The target was a DUF952 domain-containing protein from Acetobacteraceae.

Target sequence: MSQSLCHVATEADWSAAQAGEVYAPAALARDGFLHCCTEAQLGFVLARHFTGATGLLVLRFDPDRVGAAIEWVRSEPDQDPFPHLFGPLPTAAIVSATPA

Starting minibinder: QQQTAAEQLIERILVEAWREFQREMRKIIRRMMEAGASEEEIKQFRKLATRIFMQYIRYFYRAIQQ

Folding the sequences together gives this model.
């Protein structure tokens, strides 16, 4: 049983993706990848990067249903690595979208 | 929290480029299969090609910001 991965999205970007077949926000073009995390990492991500933000959703997706590479990147030597998805996220791979 | 017009345009360009990229990928993968490539070789090709595609998208984004 594979576990889902998470991506924190704005409501606007998720709404735009629902009109098509992929979630591909402007930030994907800017960064070249989507910032993702495990469920266990989600609390840390929200606290570190999204404190006080509103209008956010957690997109949970099946990593076996994306065609793009997922690379686990360590930002600091003493932190666990975080998954980066190097491509659009197919909406068919998204298993839930819940308020953050 | 509405997308800006610039964000909408960038997203549209990315989605259209992605569709064209996927079309070309399918052609190449078909040729690889006809040549006897393994499933693992095809997976590694798809991952590498997609990483390169995203690198060009990022360079394009950087260019239009200047």
């Amino acid at each position: 049983m594979s576990q889902s991965l998470c991506h924190v999205a704005t409501e606007a970007d998720w709404s735009a993706a629902q009109a098509g077949e992929v979630y591909a926000p402007a930030a994907l073009a800017r960064d070249g990848f989507l910032h993702c995390c495990t469920e266990a990492q989600l609390g840390f991500v929200l606290a570190r990067h999204f404190t006080g933000a509103t209008g956010l959703l957690v997109l949970r997706f099946d990593p076996d249903r994306v065609g793009a590479a997922i690379e686990w990147v360590r930002s600091e030597p003493d932190q666990d690595p975080f998954p980066h998805l190097f491509g659009p996220l197919p909406t068919a791979a998204i298993v839930s979208a819940t308020p953050a | 929290q509405q997308q800006t017009a610039a964000e909408q345009l960038i997203e549209r360009i990315l989605v259209e480029a992605w569709r064209e990229f996927q079309r070309e990928m399918r052609k190449i993968i078909r040729r690889m299969m006809e040549a006897g490539a393994s499933e693992e070789e095809i997976k590694q090709f798809r991952k590498l090609a997609t990483r390169i595609f995203m690198q060009y998208i990022r360079y394009f984004y950087r260019a239009i910001q200047q």

All structures and outcomes described here were computed, and none was measured in a binding experiment.

## Mutant 1

E7Q/I10A/K47N/R51H lowered predicted affinity relative to the starting design, which served as the reference. In the binder's first helix, both Q7 and the smaller A10 lost contact with target A26. In its second helix, N47 still met target A69, while H51 replaced arginine's salt bridge to target E71 with a hydrogen bond. Binder Q3 also lost its hydrogen bond to target D13. Any of these changes could have contributed.

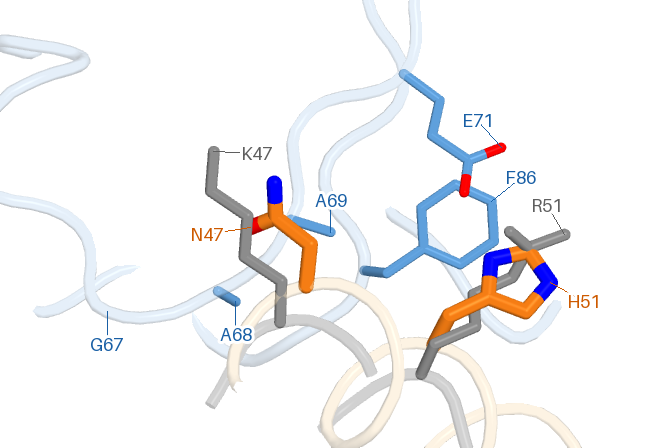
R51H and K47N near target A69, E71 and F86, with old side chains in gray, new ones in orange and target residues in blue. Here and below, any dashes link polar atoms that lie close in one sampled model; the text goes by what most predictions agree on, which may be fewer bonds.

## Mutant 2

With E11Q/T50S, the modelled interaction got weaker. Binder Q11 removed a negative charge near target D13 and hydrogen-bonded to the backbone of target A24, while S50 moved from target A68 to a backbone hydrogen bond with A69. These apparent gains came with losses nearby, including the bond from binder Q3 to target D13 and the contact of binder I10 with target A26.

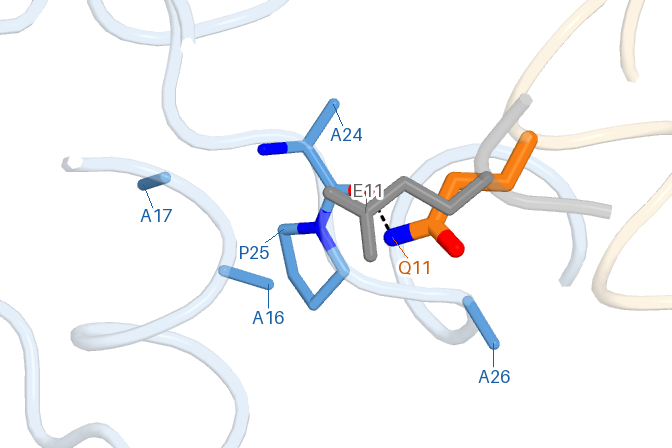
E11Q with target A24, P25 and A26.

## Mutant 3

Predicted affinity decreased with L48A/T50S. Binder position 48 had no lasting target contact as either residue, and S50 kept target A68 while adding a hydrogen bond to the A69 backbone. The contacts did not explain the decrease.

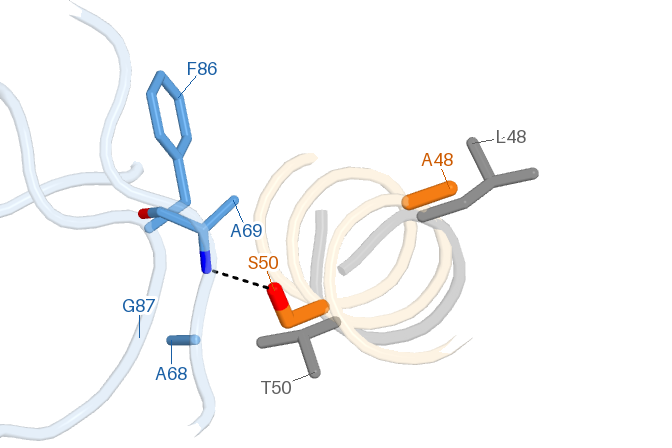
T50S and L48A with target A68, A69 and F86.

## Mutant 4

I10W/M54S made the modelled interaction much weaker, and the binder could not be placed reliably. Binder M54 had reached target L28, G32 and G87, a span that a short, polar serine probably could not cover. Tryptophan may also have been too bulky where binder I10 had rested against target A26.

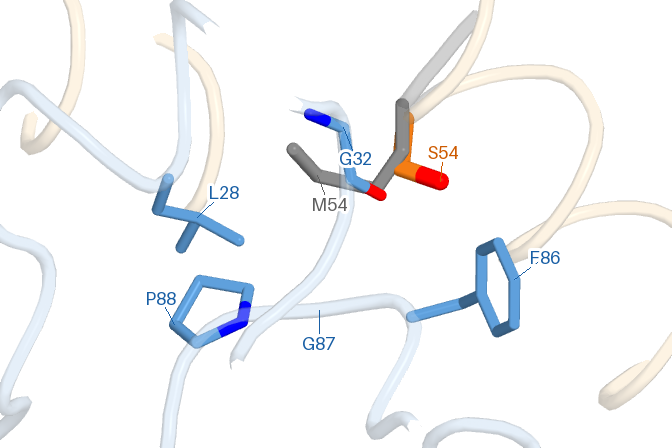
M54S laid onto the reference pose, near target L28, G32 and G87.

## Mutant 5

K47D/I57F brought a large drop in predicted affinity and left the binder's position uncertain. Binder K47 had lain against target A69, and I57 against A29. Aspartate may have been repelled by nearby target E71, or the rigid phenylalanine ring may have crowded A29.

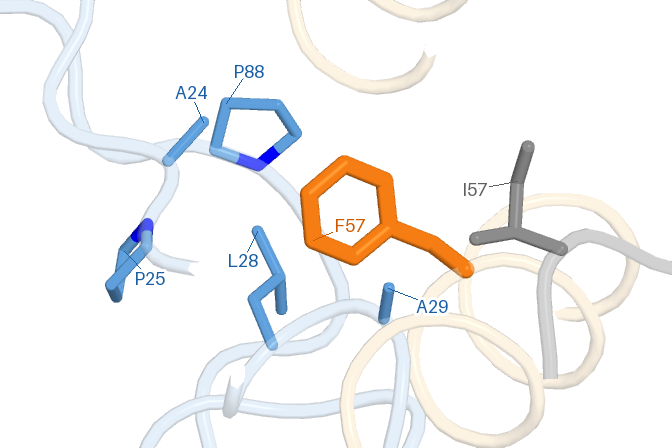
I57F laid onto the reference pose, near target L28 and A29.

## Mutant 6

For V15K/Y61W, predicted affinity fell sharply. Binder K15 leaned on target A24, which valine had only grazed, and W61 kept tyrosine's contacts with target A29 and R30. The bond from binder Q3 to target D13 disappeared, but the contacts otherwise gave little reason for so large a fall.

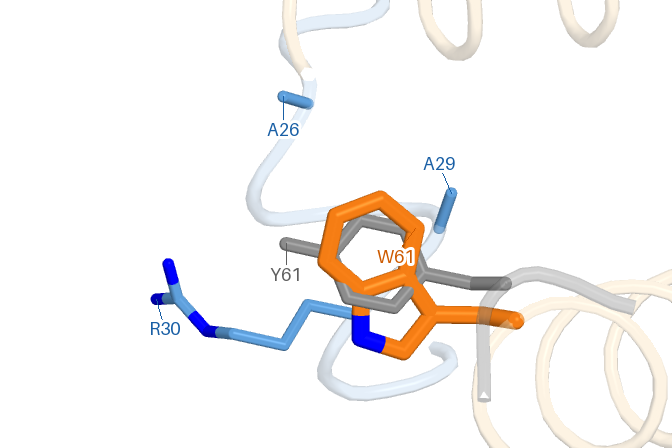
Y61W with target A26, A29 and R30.

## Mutant 7

Q1T/E7L/W18F/Y61L greatly weakened the modelled interaction, and no dependable arrangement emerged. Binder Q1 had touched target T54 and G55, and E7 had touched A26. Binder W18 had covered target V22 and P88, and Y61 had covered A29 and R30. Shrinking both aromatic side chains plausibly removed useful surface, though their effects were not separated from the rest.

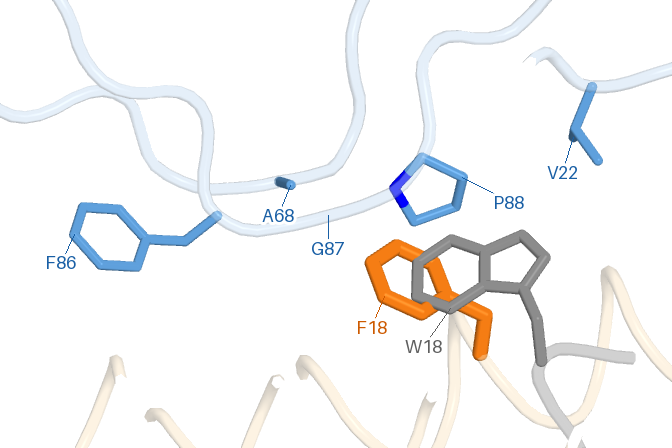
W18F with target V22, G87 and P88.

## Mutant 8

With M25L/R58K, predicted affinity increased. Binder K58 kept the positive charge beside target D31, retained the D31 and G32 contacts, and also reached R30. Position 25 in the first helix stayed clear of the target, so any effect of leucine was presumably indirect. Neither mutation was tested alone, and both were carried forward in the new reference.

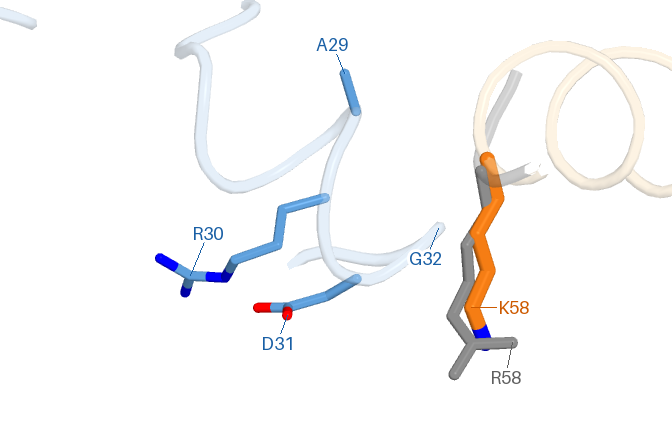
R58K with target R30, D31 and G32.

## Mutant 9

E11Q/T50S, applied to this reference, weakened the modelled interaction. Binder Q11 and S50 again hydrogen-bonded to the target backbone at A24 and A69, respectively. However, binder Q3 let go of target A12 and D13, and E7 left A26. The new bonds may have come at the cost of unseating the binder's N-terminal end.

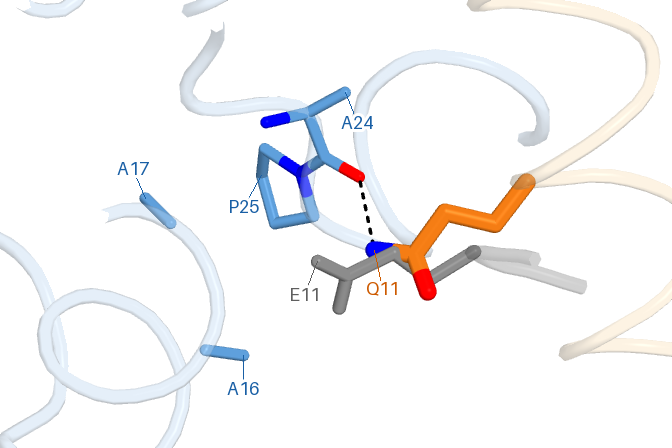
E11Q with target A17, A24 and P25.

## Mutant 10

Q3L/E11Q reduced predicted affinity substantially. Binder Q11 made its hydrogen bond to the target A24 backbone, but L3 gave up target A12 and D13 and only brushed A26. A leucine side chain cannot donate a hydrogen bond to aspartate, which probably left the N-terminal loop less well anchored.

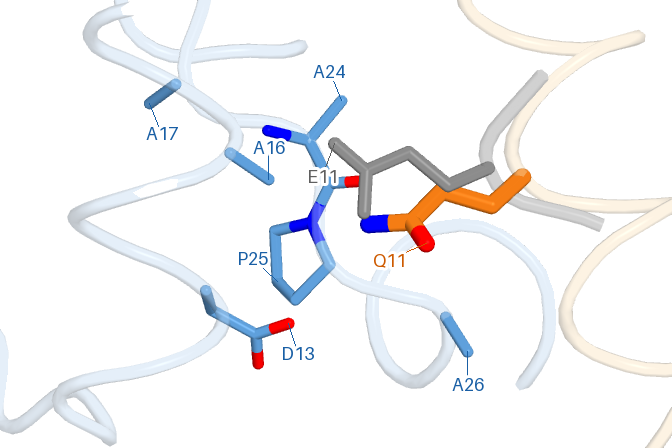
E11Q with target D13, A24 and A26.

## Mutant 11

The modelled interaction got much weaker with L14I/R51Y. Binder I14 kept target A24 and L28 and added A29. Binder Y51 still lay against target F86 but lost E71, including the salt bridge. An uncharged ring cannot replace that charge pairing, making this the likelier cause, although isoleucine's different branching could also have mattered.

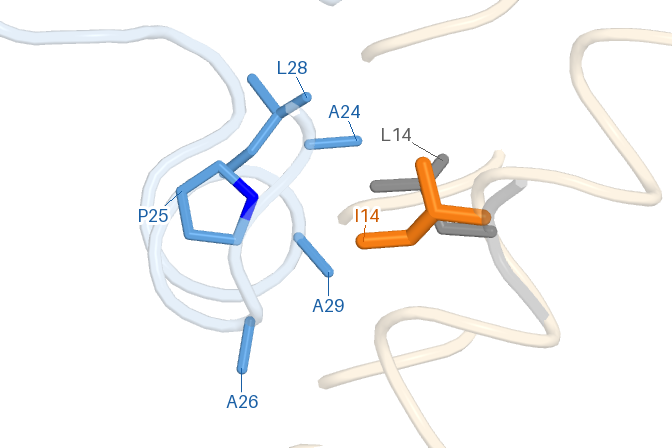
L14I with target A24, L28 and A29.

## Mutant 12

I10L/E11K/K47R/R51S cut predicted affinity steeply, with no trustworthy placement of the binder. In the reference, binder I10, E11 and K47 had met target A26, A24 and A69, respectively. Serine at 51 could not reproduce arginine's salt bridge to target E71, a plausible cost. Any benefit from reversing binder E11's charge near target D13 was not evident.

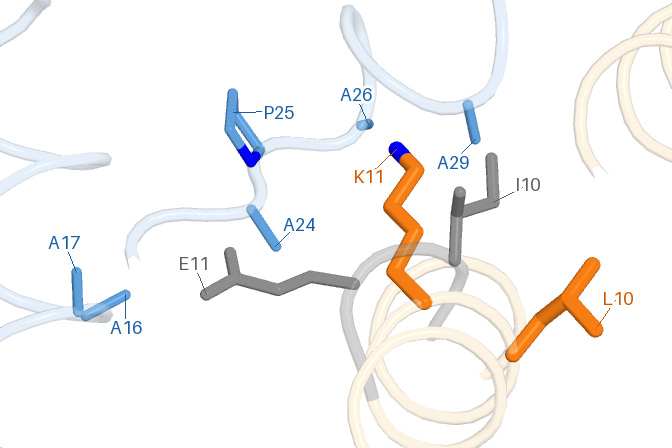
E11K and I10L laid onto the reference pose, near target A24, P25 and A26.

## Mutant 13

Q2A/Q3L/E11Q/E34A left the modelled interaction far weaker and the binding geometry unresolved. Binder Q2 had only skimmed target A12, and E34 had no regular target contact. The other mutations repeated mutant 10, so removing the side chain that bonded to target D13 was again a possible cause.

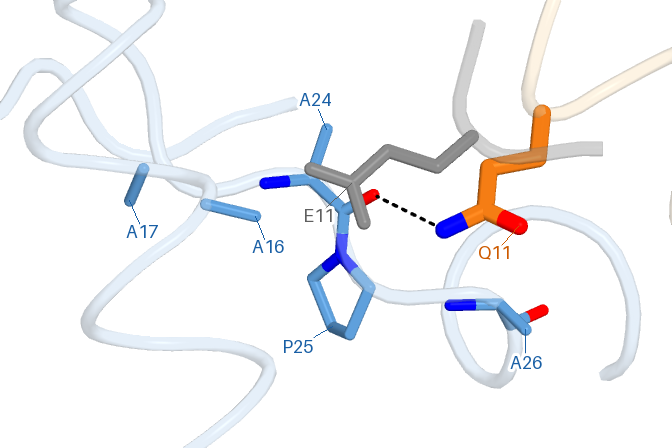
E11Q with target A16, A17 and A24.

## Mutant 14

Predicted affinity dropped greatly with W18V/Y61Q, and the model found no convincing placement. Binder W18 had rested on target P88, and Y61 on A29 and R30. Flat aromatic rings suit proline and the aliphatic part of arginine, and valine and glutamine probably offered too little of that surface.

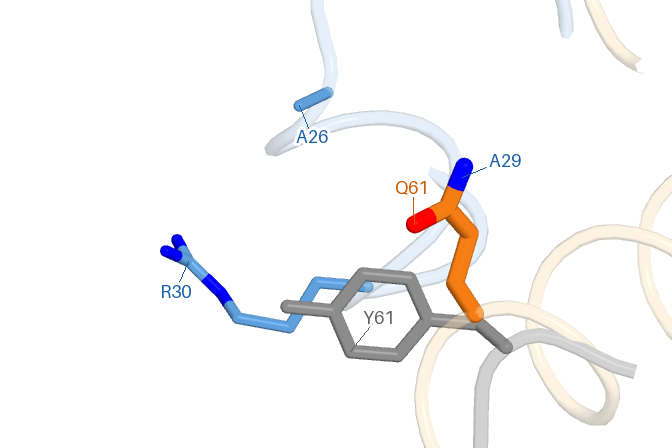
Y61Q laid onto the reference pose, near target A29 and R30.

## Mutant 15

Q3N/E7F/E11Q/R46Y produced a much weaker modelled interaction, with the binder's location in doubt. Asparagine may have been too short to reach target D13 as binder Q3 had. Rings also replaced the flexible binder E7 and R46, which had lain against the small target residues A26 and G67. The effect of E11Q could not be distinguished.

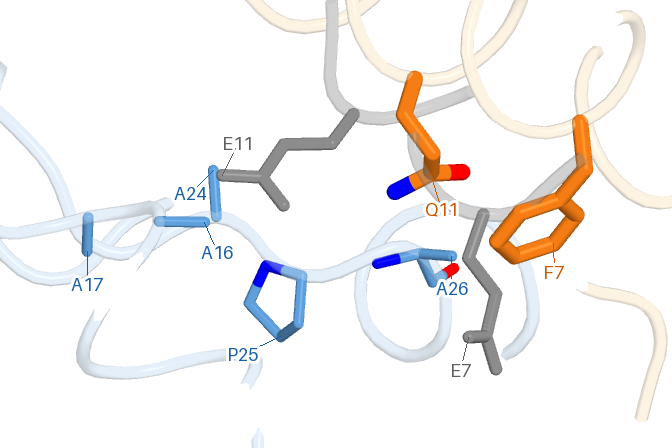
E11Q and E7F laid onto the reference pose, near target A24, P25 and A26.

## Mutant 16

With Q1Y/K47L, predicted affinity decreased sharply. Binder L47 kept target A69, while Y1 lost glutamine's faint touch on target A12. Binder E11 gained contacts with target P25 and A26, but Q3 left A12 and D13, and I10 left A26. This suggested a shift of the binder's N-terminal end, which either mutation might have caused.

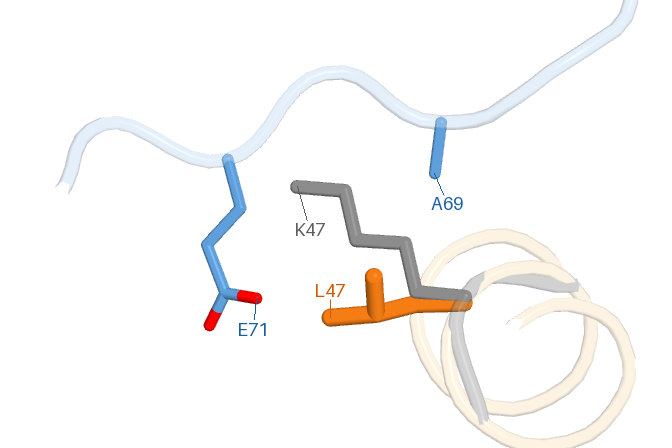
K47L near target A69 and E71, with the old binder laid onto the new pose.

## Mutant 17

Q1N/R31A/E34K/T50S strengthened the modelled interaction. Binder S50 kept target A68 and hydrogen-bonded to the backbones of both A69 and F86. Binder N1 lightly touched target E11 and A12, while binder positions 31 and 34 stayed off the interface. The F86 bond may have helped, but T50S had also appeared in mutants with lower predicted affinity and could not be credited alone. All four mutations passed into the new reference.

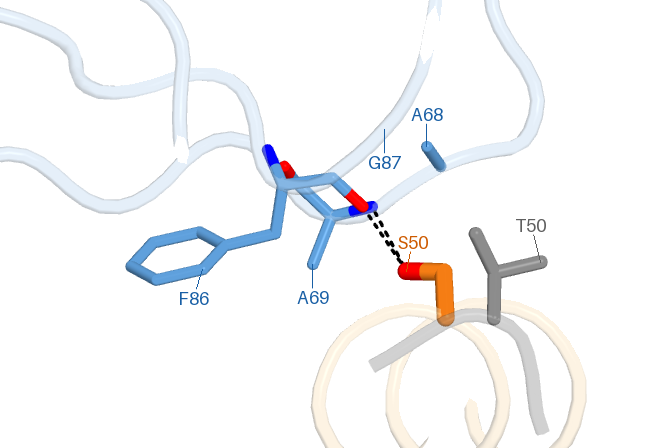
T50S with target A68, A69 and F86.

## Mutant 18

V15W/Y61W caused a large decrease in predicted affinity. Binder W15 traded target V22 for A24, L28 and P88, and W61 added A26 to A29 and R30. Meanwhile, binder Q3 lost target A12 and D13, and I10 lost A26. The larger rings may have pushed the first helix out of position.

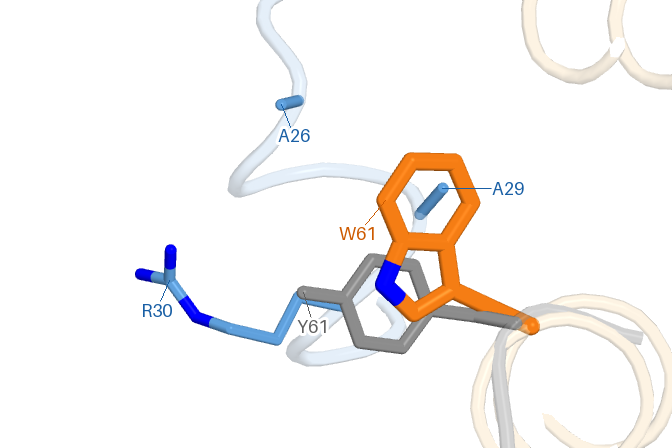
Y61W with target A26, A29 and R30.

## Mutant 19

N1Y/K58E made the modelled interaction far weaker. Binder E58 kept target G32 but lost D31, as expected of neighboring negative charges. Binder Y1 made no lasting contact, and Q3 again left target A12 and D13, as in the earlier mutant with tyrosine at position 1. Either mutation could have been responsible.

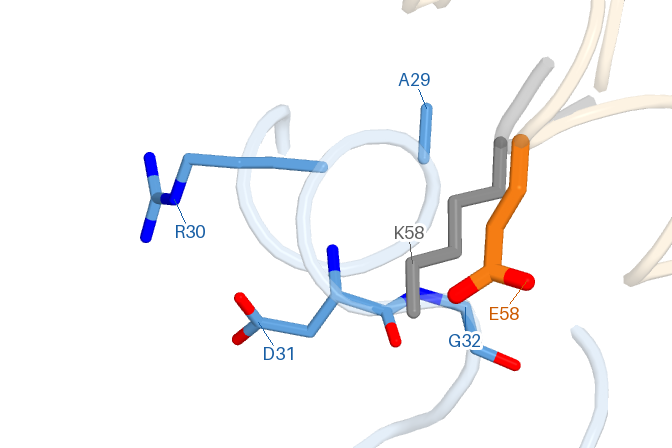
K58E with target R30, D31 and G32.

## Resulting design and target preferences

The best design was mutant 17, which carried Q1N/M25L/R31A/E34K/T50S/R58K relative to the start. It had higher predicted affinity than the starting design and a confidently modelled interface.

Final sequence: NQQTAAEQLIERILVEAWREFQRELRKIIRAMMKAGASEEEIKQFRKLASRIFMQYIKYFYRAIQQ

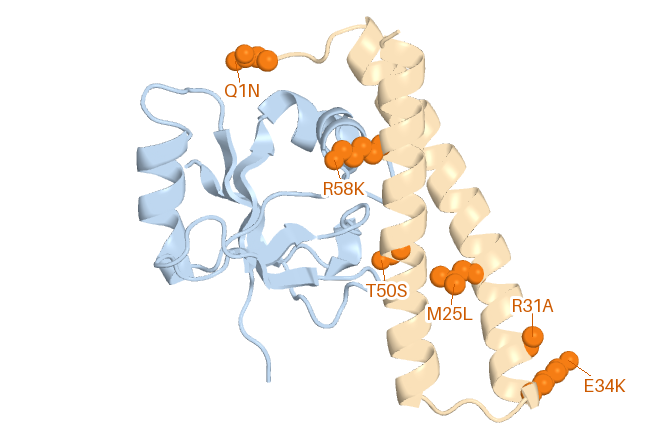
The whole final complex, with the target in pale blue, the binder in pale orange and side chains that differ from the start as orange spheres.

Because mutations always came in groups, the preferences of single positions remained inferences. The predictions favored nonpolar binder side chains against the target's alanine- and glycine-rich surface: I10 at target A26, L14 at A24 and L28, V15 at V22, M54 across L28, G32, F86 and G87, and I57 at A29. They also favored the aromatic binder W18 over target P88 and Y61 over A29 and R30.

Among polar contacts, the predictions favored binder Q3 hydrogen-bonded to target D13, R51 in a salt bridge with target E71, and a positive residue at 58 beside target D31. Binder S50 could bond to the target backbone at A69 and F86, though it accompanied a predicted gain in only one combination. Binder E11 was best retained despite the like charge of target D13, since every mutant that replaced it had lower predicted affinity.

The predictions argued against mutants that shrank binder W18 or M54, replaced Y61 or K47, removed the charge at 51, put an acid at 58, or added bulky rings at 1, 7, 10, 15, 46 or 57. New contacts did not appear to compensate when binder Q3 lost its hold on target D13.